A nanobody against a Lachnoclostridium nuclear transport factor 2 family protein

The surface covered by this nanobody, on a nuclear transport factor 2 family protein from Lachnoclostridium, spanned a helical patch and neighbouring strands and loops. It mixed hydrophobic side chains with charges of both signs. All structures and binding effects described here came from computation, not experiment.

Target sequence: MLHTFIKDYYNTISFDRVEEWKEEALRDFFVRNAILFEYKDGIYHRKTIEEYVSEFTSLIKFHPECFEKGFQEKQVSVKIIENDIGMLVSSEYEKCYRISGKEIKEYGINNMSIVKEEGILKIACLIC

Starting nanobody: EVQLVESGGGLVQAGGSLRLSCVASGIVTSLKRMAWYRQPPGNERDWVATIVGEEPVYADSVKGRFTVSRDNAKNTLYLQMNSLEPEDTATYYCWDYDRMIWGQGTLVTVSS

Computed backbone of the complex, before any changes:
């Protein structure tokens, strides 16, 4: 089910301790040549899934003050358009973590293009 | 296209004070989540302080001696360093959590 796929995505990027972070598990949600765009300061920054995951792994490794109590992304809403050739998902989420005991909450949007690859749901494009 | 440039480093005697600046250049909508780090000679980069909104948090080693502030009108982050000790000798870097960029660093040397 598509709703379960989205829940599993958020559970996979979330962890209570840094040792639980599994780079490979997040990559498995994407097709090999997935295209990611991060929107910052009015510009879309194109990334591969490897770059995206590697940057997050680097943040965990070199900025431990941000991950003392883990890191959570929680689904807030989801809108789905499904047809014969694919699925479009717009999902709002809440990001939650702590910096030296101070709780930080942020809200974001993941826009996903989802395909079936040999019967398995995969993200082909992510805009976030 | 946003770049962070630190300044204000130099040589100071123990017990002295310095004020570091980190200026964001380019098209910047705001500086929200920022931090100071330092890298002592021959060592790894250590977290010094973070400011999120109006509320700073500090590493234990600098608490009570260092103060972080921000001037959003000037896109500038400040680190006021008082009661400096030789152990504070390091290259000081600013970091932007949202843009995931480092400044180039400014050297602070505290002599005894």
């Amino acid at each position: 089910m598509l709703h379960t796929f989205i829940k599993d995505y958020y559970n996979t990027i979330s962890f209570d301790r840094v040792e639980e972070w599994k780079e490979e598990a997040l990559r498995d949600f994407f097709v090999r040549n997935a295209i990611l765009f991060e929107y910052k300061d009015g510009i879309y920054h194109r990334k591969t899934i490897e770059e995206y995951v590697s940057e997050f792994t680097s943040l965990i490794k070199f900025h431990p003050e941000c991950f003392e109590k883990g890191f959570q992304e929680k689904q807030v809403s989801v809108k789905i358009i499904e047809n014969d050739i694919g699925m479009l998902v717009s999902s709002e989420y809440e990001k939650c973590y702590r910096i030296s005991g101070k709780e930080i909450k942020e809200y974001g949007i993941n826009n996903m293009s989802i395909v079936k690859e040999e019967g398995i749901l995969k993200i082909a494009c992510l805009i976030c | 296209e946003v770049q962070l440039v630190e300044s204000g480093g130099g040589l100071v005697q123990a017990g002295g004070s310095l004020r570091l600046s980190c200026v964001a250049s380019g098209i910047v909508t705001s500086l929200k989540r920022m931090a100071w780090y330092r890298q002592p000679p021959g060592n790894e980069r250590d977290w010094v302080a973070t400011i999120v909104g109006e509320e700073p948090v500090y590493a234990d080693s600098v608490k009570g001696r260092f103060t972080v502030s921000r001037d959003n009108a000037k896109n500038t982050l400040y680190l006021q360093m008082n009661s400096l000790e030789p152990e504070d000798t390091a290259t000081y870097y600013c970091w932007d959590y949202d843009r995931m960029i480092w400044g180039q660093g400014t050297l602070v040397t505290v002599s005894s």

Residues were numbered sequentially along each chain, not by an antibody scheme. Every replacement was in the binder, and each step was made on, and compared with, the best design so far, called the baseline.

1. Carrying V57L + Y97F, the binder was predicted to attach less firmly. Binder V57 in CDR2 had rested against target S100, while binder Y97 in CDR3 had hydrogen-bonded to target E65 and touched C66. Phenylalanine lacks the hydroxyl for that bond, but the new pose was uncertain and neither replacement could be singled out. The starting design remained the baseline.

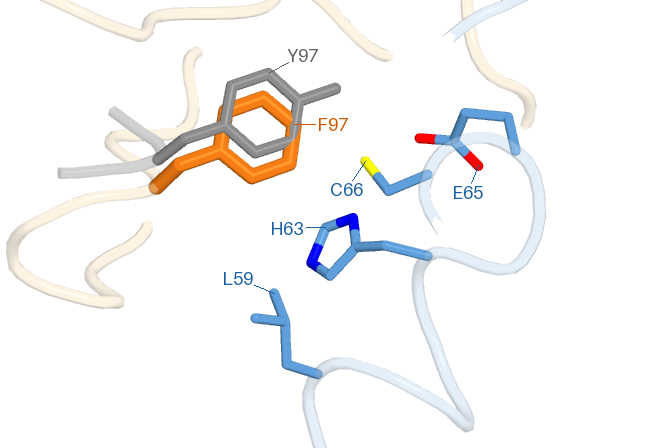
Y97F beside target L59, H63, E65 and C66, with the old side chain gray, the new one orange and target residues blue. In every panel, a dashed line is a polar contact in that particular model; the text follows the consensus of the predictions, so the two can differ.

2. Y97S probably bound more loosely than the baseline, according to the prediction. Serine kept a hydroxyl but lost the ring, and was presumably too short to reach target E65 or cover C66. No reliable pose was available to check this.

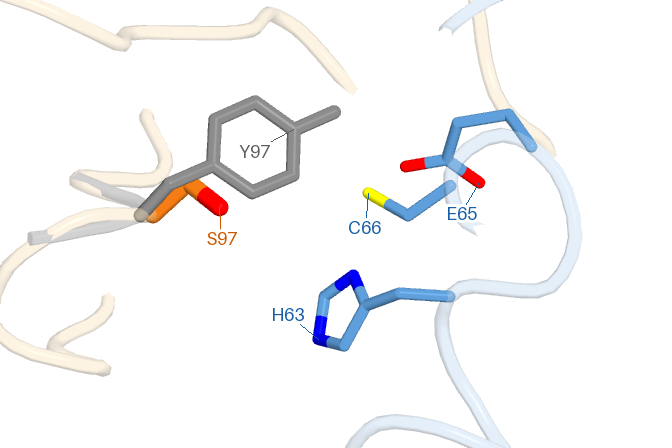
Y97S laid onto the earlier pose, near target H63, E65 and C66.

3. On this prediction, E55N + M100L would make binding weaker. Binder E55 in CDR2 had formed a salt bridge with target K102, and binder M100 in CDR3 had lain against the target's own E55. Losing the charge or branching the flexible methionine could have hurt; the pose was unresolved.

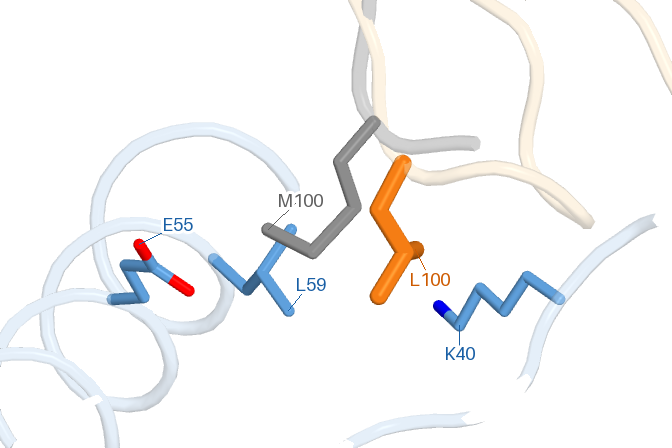
M100L near target K40, E55 and L59.

4. With V52Q + E55S, computed binding went down. Binder V52 in CDR2 had made a hydrophobic contact with target I104. Glutamine put a polar amide there, while serine gave up the charge that paired with target K102. Either was a plausible cost, though the variant could not be placed with confidence.

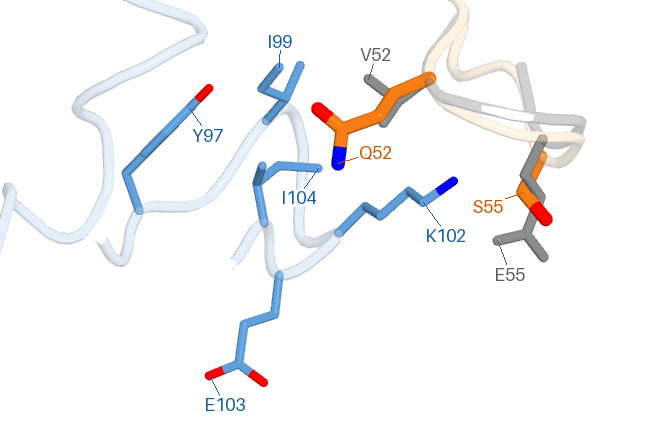
V52Q + E55S laid onto the earlier pose, near target Y97, I99, K102 and I104.

5. With I27E + E55R, the modelled binder may well have bound less avidly. Binder I27 in CDR1 had only grazed target D41. Both replacements risked repulsion, glutamate near that aspartate and arginine near target K102, but the uncertain pose left this an inference.

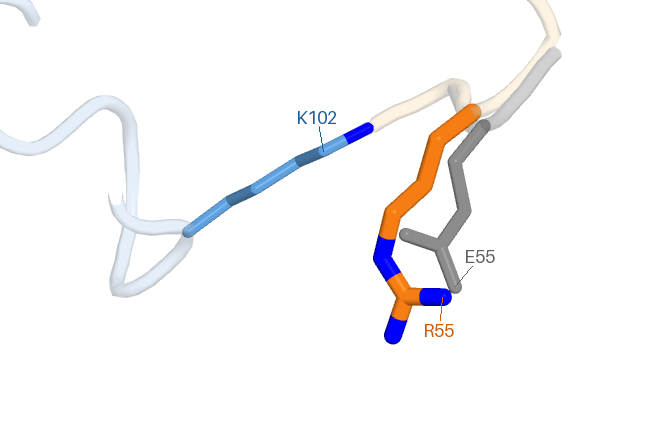
E55R laid onto the earlier pose, near target K102.

6. The binder was changed by T50S, with essentially no net effect on predicted binding. Binder T50 in CDR2 had sat against target I99. The methyl group that serine lacks apparently mattered little, although the new contacts were unclear. The baseline stayed.

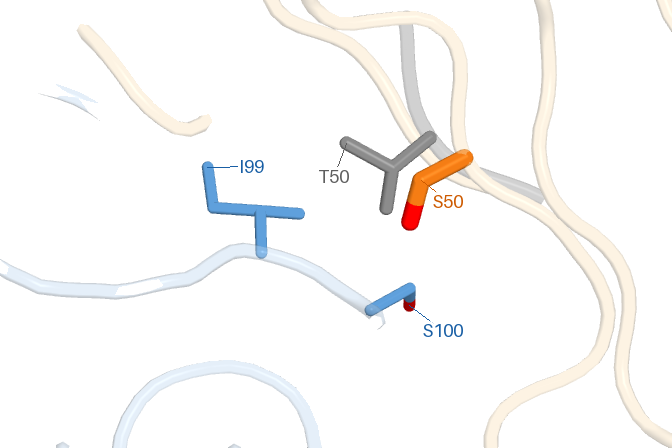
T50S near target I99 and S100.

7. Carrying T29K + Y97L, the binder was expected to hold less firmly. Binder T29 in CDR1 had just brushed target D41, a possible partner for lysine. Leucine at binder position 97 offered neither a ring to lay on target C66 nor a hydroxyl for E65. No dependable pose separated the two effects.

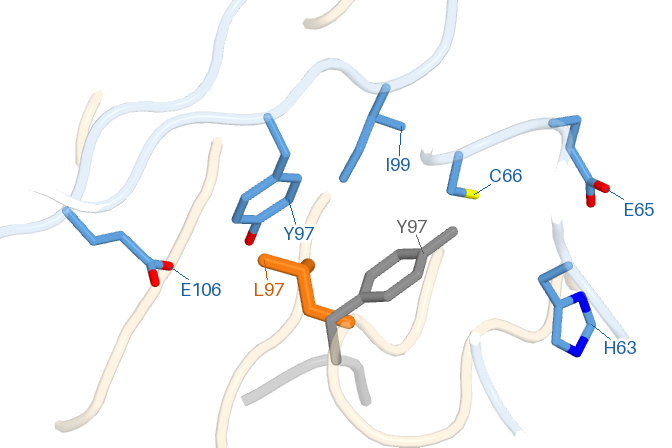
Y97L among target H63, E65, C66, Y97, I99 and E106.

8. I27L + D98S came out of the prediction probably looser than the baseline. Binder D98 in CDR3 had made a backbone hydrogen bond with target K40 while sitting near the like charge of E106. Serine removed that charge, and binder I27 had hardly touched the target, so the old contacts did not explain the loss. The new ones were uncertain.

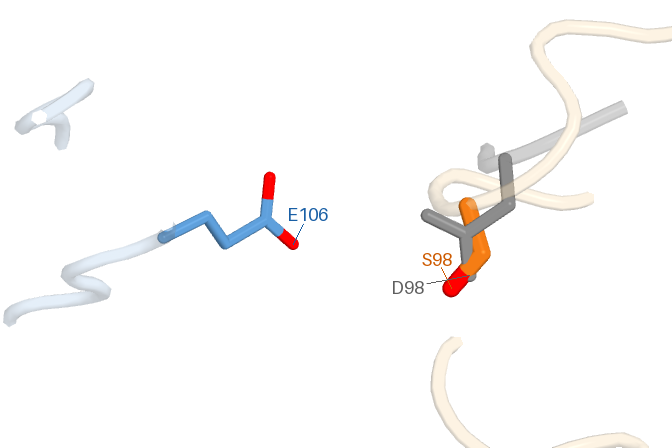
D98S near target E106.

9. The prediction was that V52L + W95K would weaken binding. Leucine reshaped the side chain that had met target I104, and lysine replaced the broad CDR3 tryptophan that had lain against target H63. A flexible, charged chain is a poor substitute for an aromatic face, though the pose was doubtful and the cause unassigned.

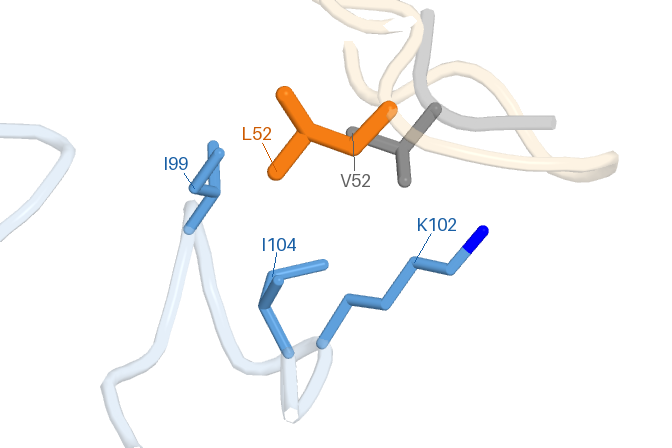
V52L laid onto the earlier pose, near target I99, K102 and I104.

10. With Y97F + D98N, computed binding went up. Binder F97 gave up the hydrogen bond to target E65 but nestled against L59 and H63 as well as C66. Binder N98 kept the backbone bond to target K40 without placing a negative charge near E106, although binder R33 lost its packing against that glutamate. Broader ring contact and reduced repulsion may both have helped. Y97F had fared worse with a different partner in step 1, so the credit belonged to the pair, which entered the baseline.

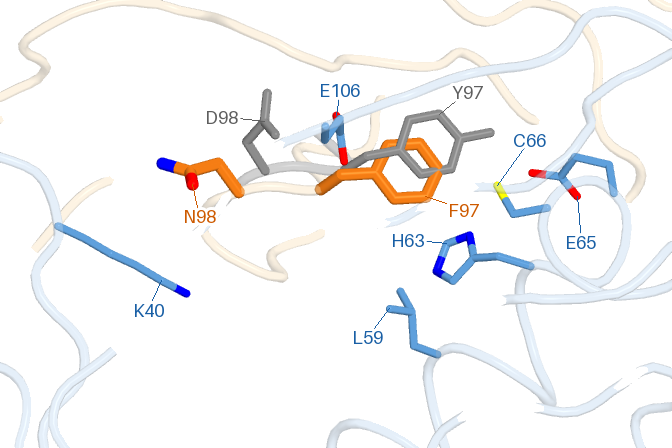
Y97F + D98N among target K40, L59, H63, E65, C66 and E106.

11. With Y58L + W95Q, the modelled binder may well have bound far less avidly. Binder Y58 in CDR2 had only skimmed target S100, whereas binder W95 had leaned on H63. That made the tryptophan the likelier cause, though no trustworthy pose emerged.

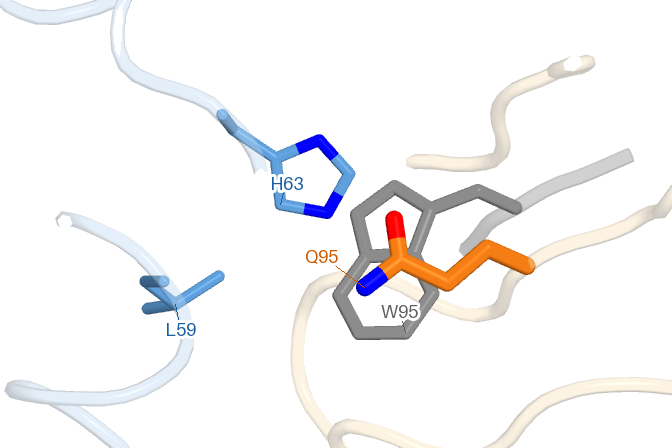
W95Q near target L59 and H63.

12. The binder was changed by V52A + F97Y, and a large impairment of binding was predicted. Alanine shortened the side chain that had reached target I104. Tyrosine returned a hydroxyl to a ring now lying against target L59, H63 and C66, where it may have fitted poorly. Without a settled pose, neither could be blamed alone.

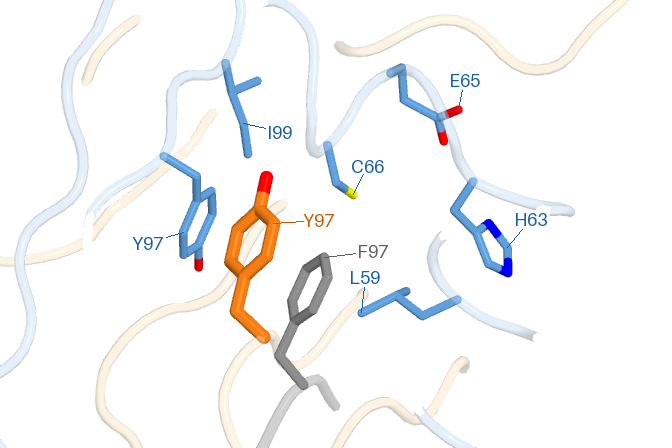
F97Y among target L59, H63, E65, C66, Y97 and I99.

13. Carrying V52W, the binder was predicted to attach much less firmly. Tryptophan is far bulkier than the valine that had fitted against target I104. Crowding against the target's strands was a reasonable inference, though the pose was uncertain.

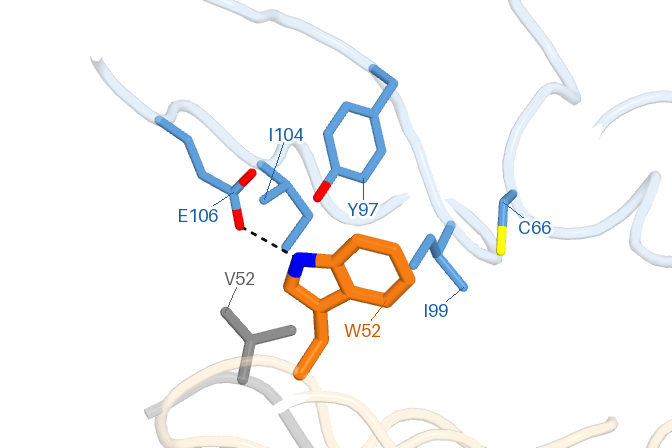
V52W among target C66, Y97, I99, I104 and E106.

14. R33F was probably indistinguishable from the baseline in predicted binding. Binder R33 in CDR1 had formed a salt bridge with target E106 and a hydrogen bond with target Y97; phenylalanine merely grazed that tyrosine. Elsewhere, binder S30 and N98 gained hydrogen bonds to target D41 as binder T29 lost its own, and N98 traded its backbone bond to target K40 for packing. These shifts may have offset the loss. The baseline kept arginine.

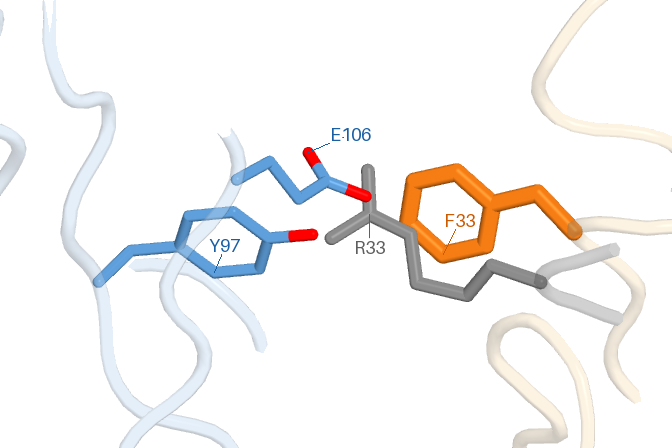
R33F near target Y97 and E106.

15. On this prediction, E55S + Y58R would make binding much weaker. Binder E55 had both lain against target K102 and paired with its charge. Serine removed the pairing, and arginine added a positive charge where tyrosine had skimmed target S100. Both could disfavor a lysine-bearing patch, but the new contacts were unresolved.

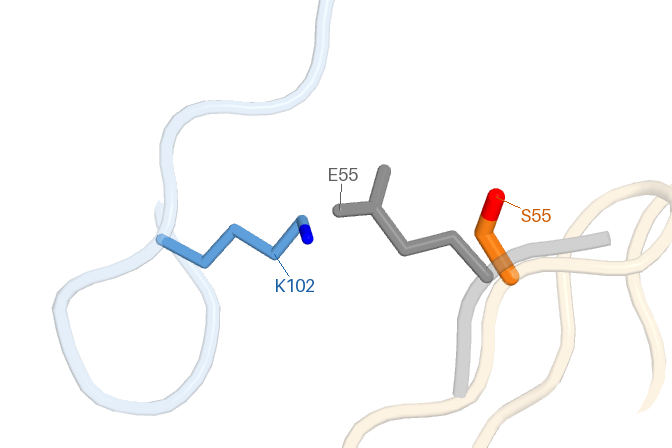
E55S laid onto the earlier pose, near target K102.

16. With W95Q, computed binding went down sharply. This isolated one replacement from step 11 and showed that it sufficed for a large loss. Glutamine presumably could not cover target H63 as the tryptophan had, although the doubtful pose left room for an effect on the binder's own structure.

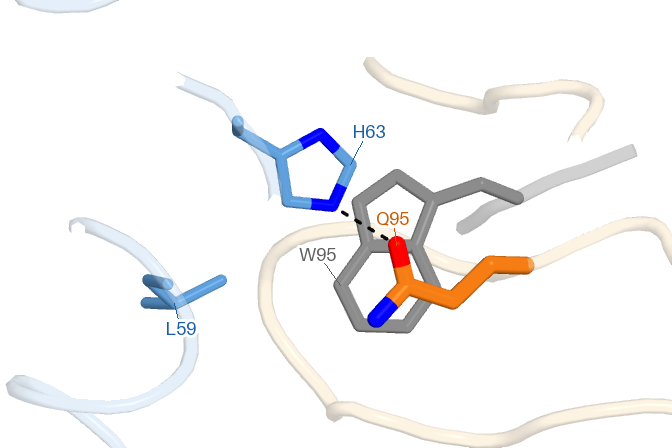
W95Q shown with target L59 and H63.

17. With V52I, the modelled binder may well have bound more avidly. Binder position 52 moved its contact from target I104 to target Y97. Binder Y58 also gained a backbone hydrogen bond to target S100, while binder T29 stopped packing against D41. Isoleucine keeps valine's branching near the backbone and adds one carbon, which perhaps filled space without tryptophan's bulk. V52I joined the baseline.

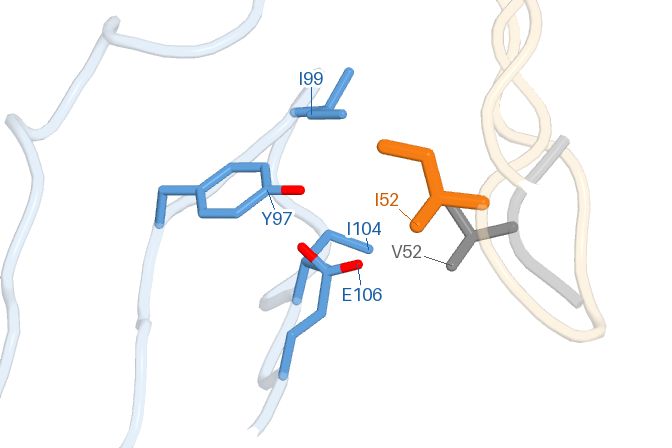
V52I among target Y97, I99, I104 and E106.

18. The binder was changed by V57I + R99G, and enhanced binding was predicted. Binder I57 lay against target I99 and K102, as valine had by then, but offered more hydrophobic surface. Glycine in CDR3 gave up arginine's salt bridge with target D41 and made no lasting contact, and binder Y58 lost its backbone bond to target S100. The contacts did not clearly explain the gain, though closer packing or a freer loop might have contributed. Both replacements were kept.

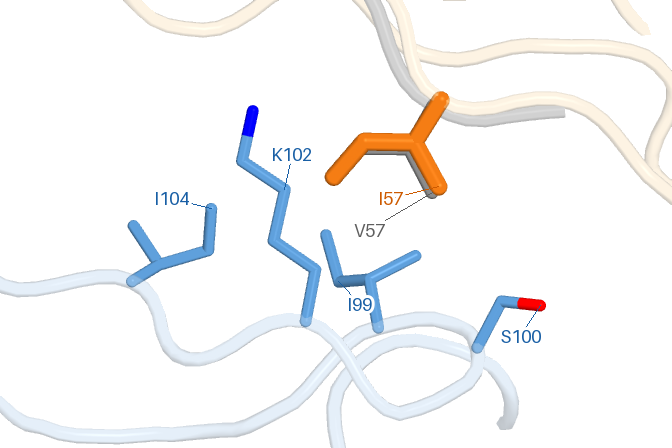
V57I near target I99, S100, K102 and I104.

The best design overall carried V52I + V57I + Y97F + D98N + R99G. It was predicted to bind far better than the start, and its interface was modelled with confidence.

Final nanobody: EVQLVESGGGLVQAGGSLRLSCVASGIVTSLKRMAWYRQPPGNERDWVATIIGEEPIYADSVKGRFTVSRDNAKNTLYLQMNSLEPEDTATYYCWDFNGMIWGQGTLVTVSS

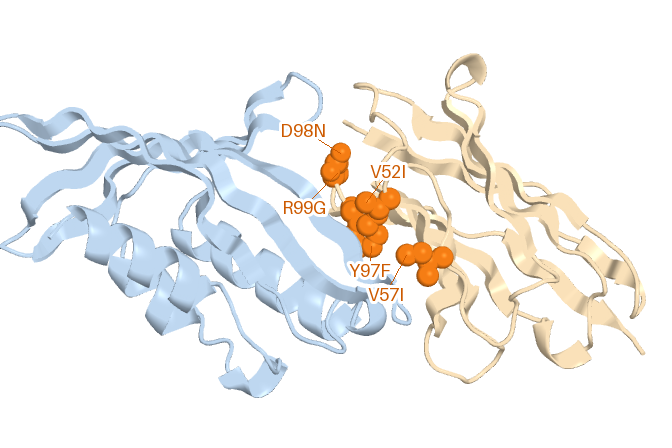
The whole final complex, with the target pale blue, the binder pale orange and side chains that differ from the start as orange spheres.

On the target's helical side, the predictions favored aromatic cover. Binder W95, F97, Y37 and W102 gathered around target H63, with F97 also reaching L59 and C66, and Y37 hydrogen-bonding to H63 and E65. Binder M100 lay against target E55 and L59. On the strand side, they favored medium-sized, branched hydrophobic residues: binder I57 against target I99 and K102, and binder I52, which ended up against target E106. Binder W47 and T50 also covered target I99.

Neutral N98 in the binder suited target K40 in the company of F97, while the salt bridges from binder positions 33 and 99 appeared dispensable. The predictions argued against glutamine at binder position 95, tryptophan at 52 and serine at 97. Every variant lacking binder E55 also fared worse, so glutamate was the safer choice there, although it was never replaced alone and its salt bridge to target K102 was not among the final contacts.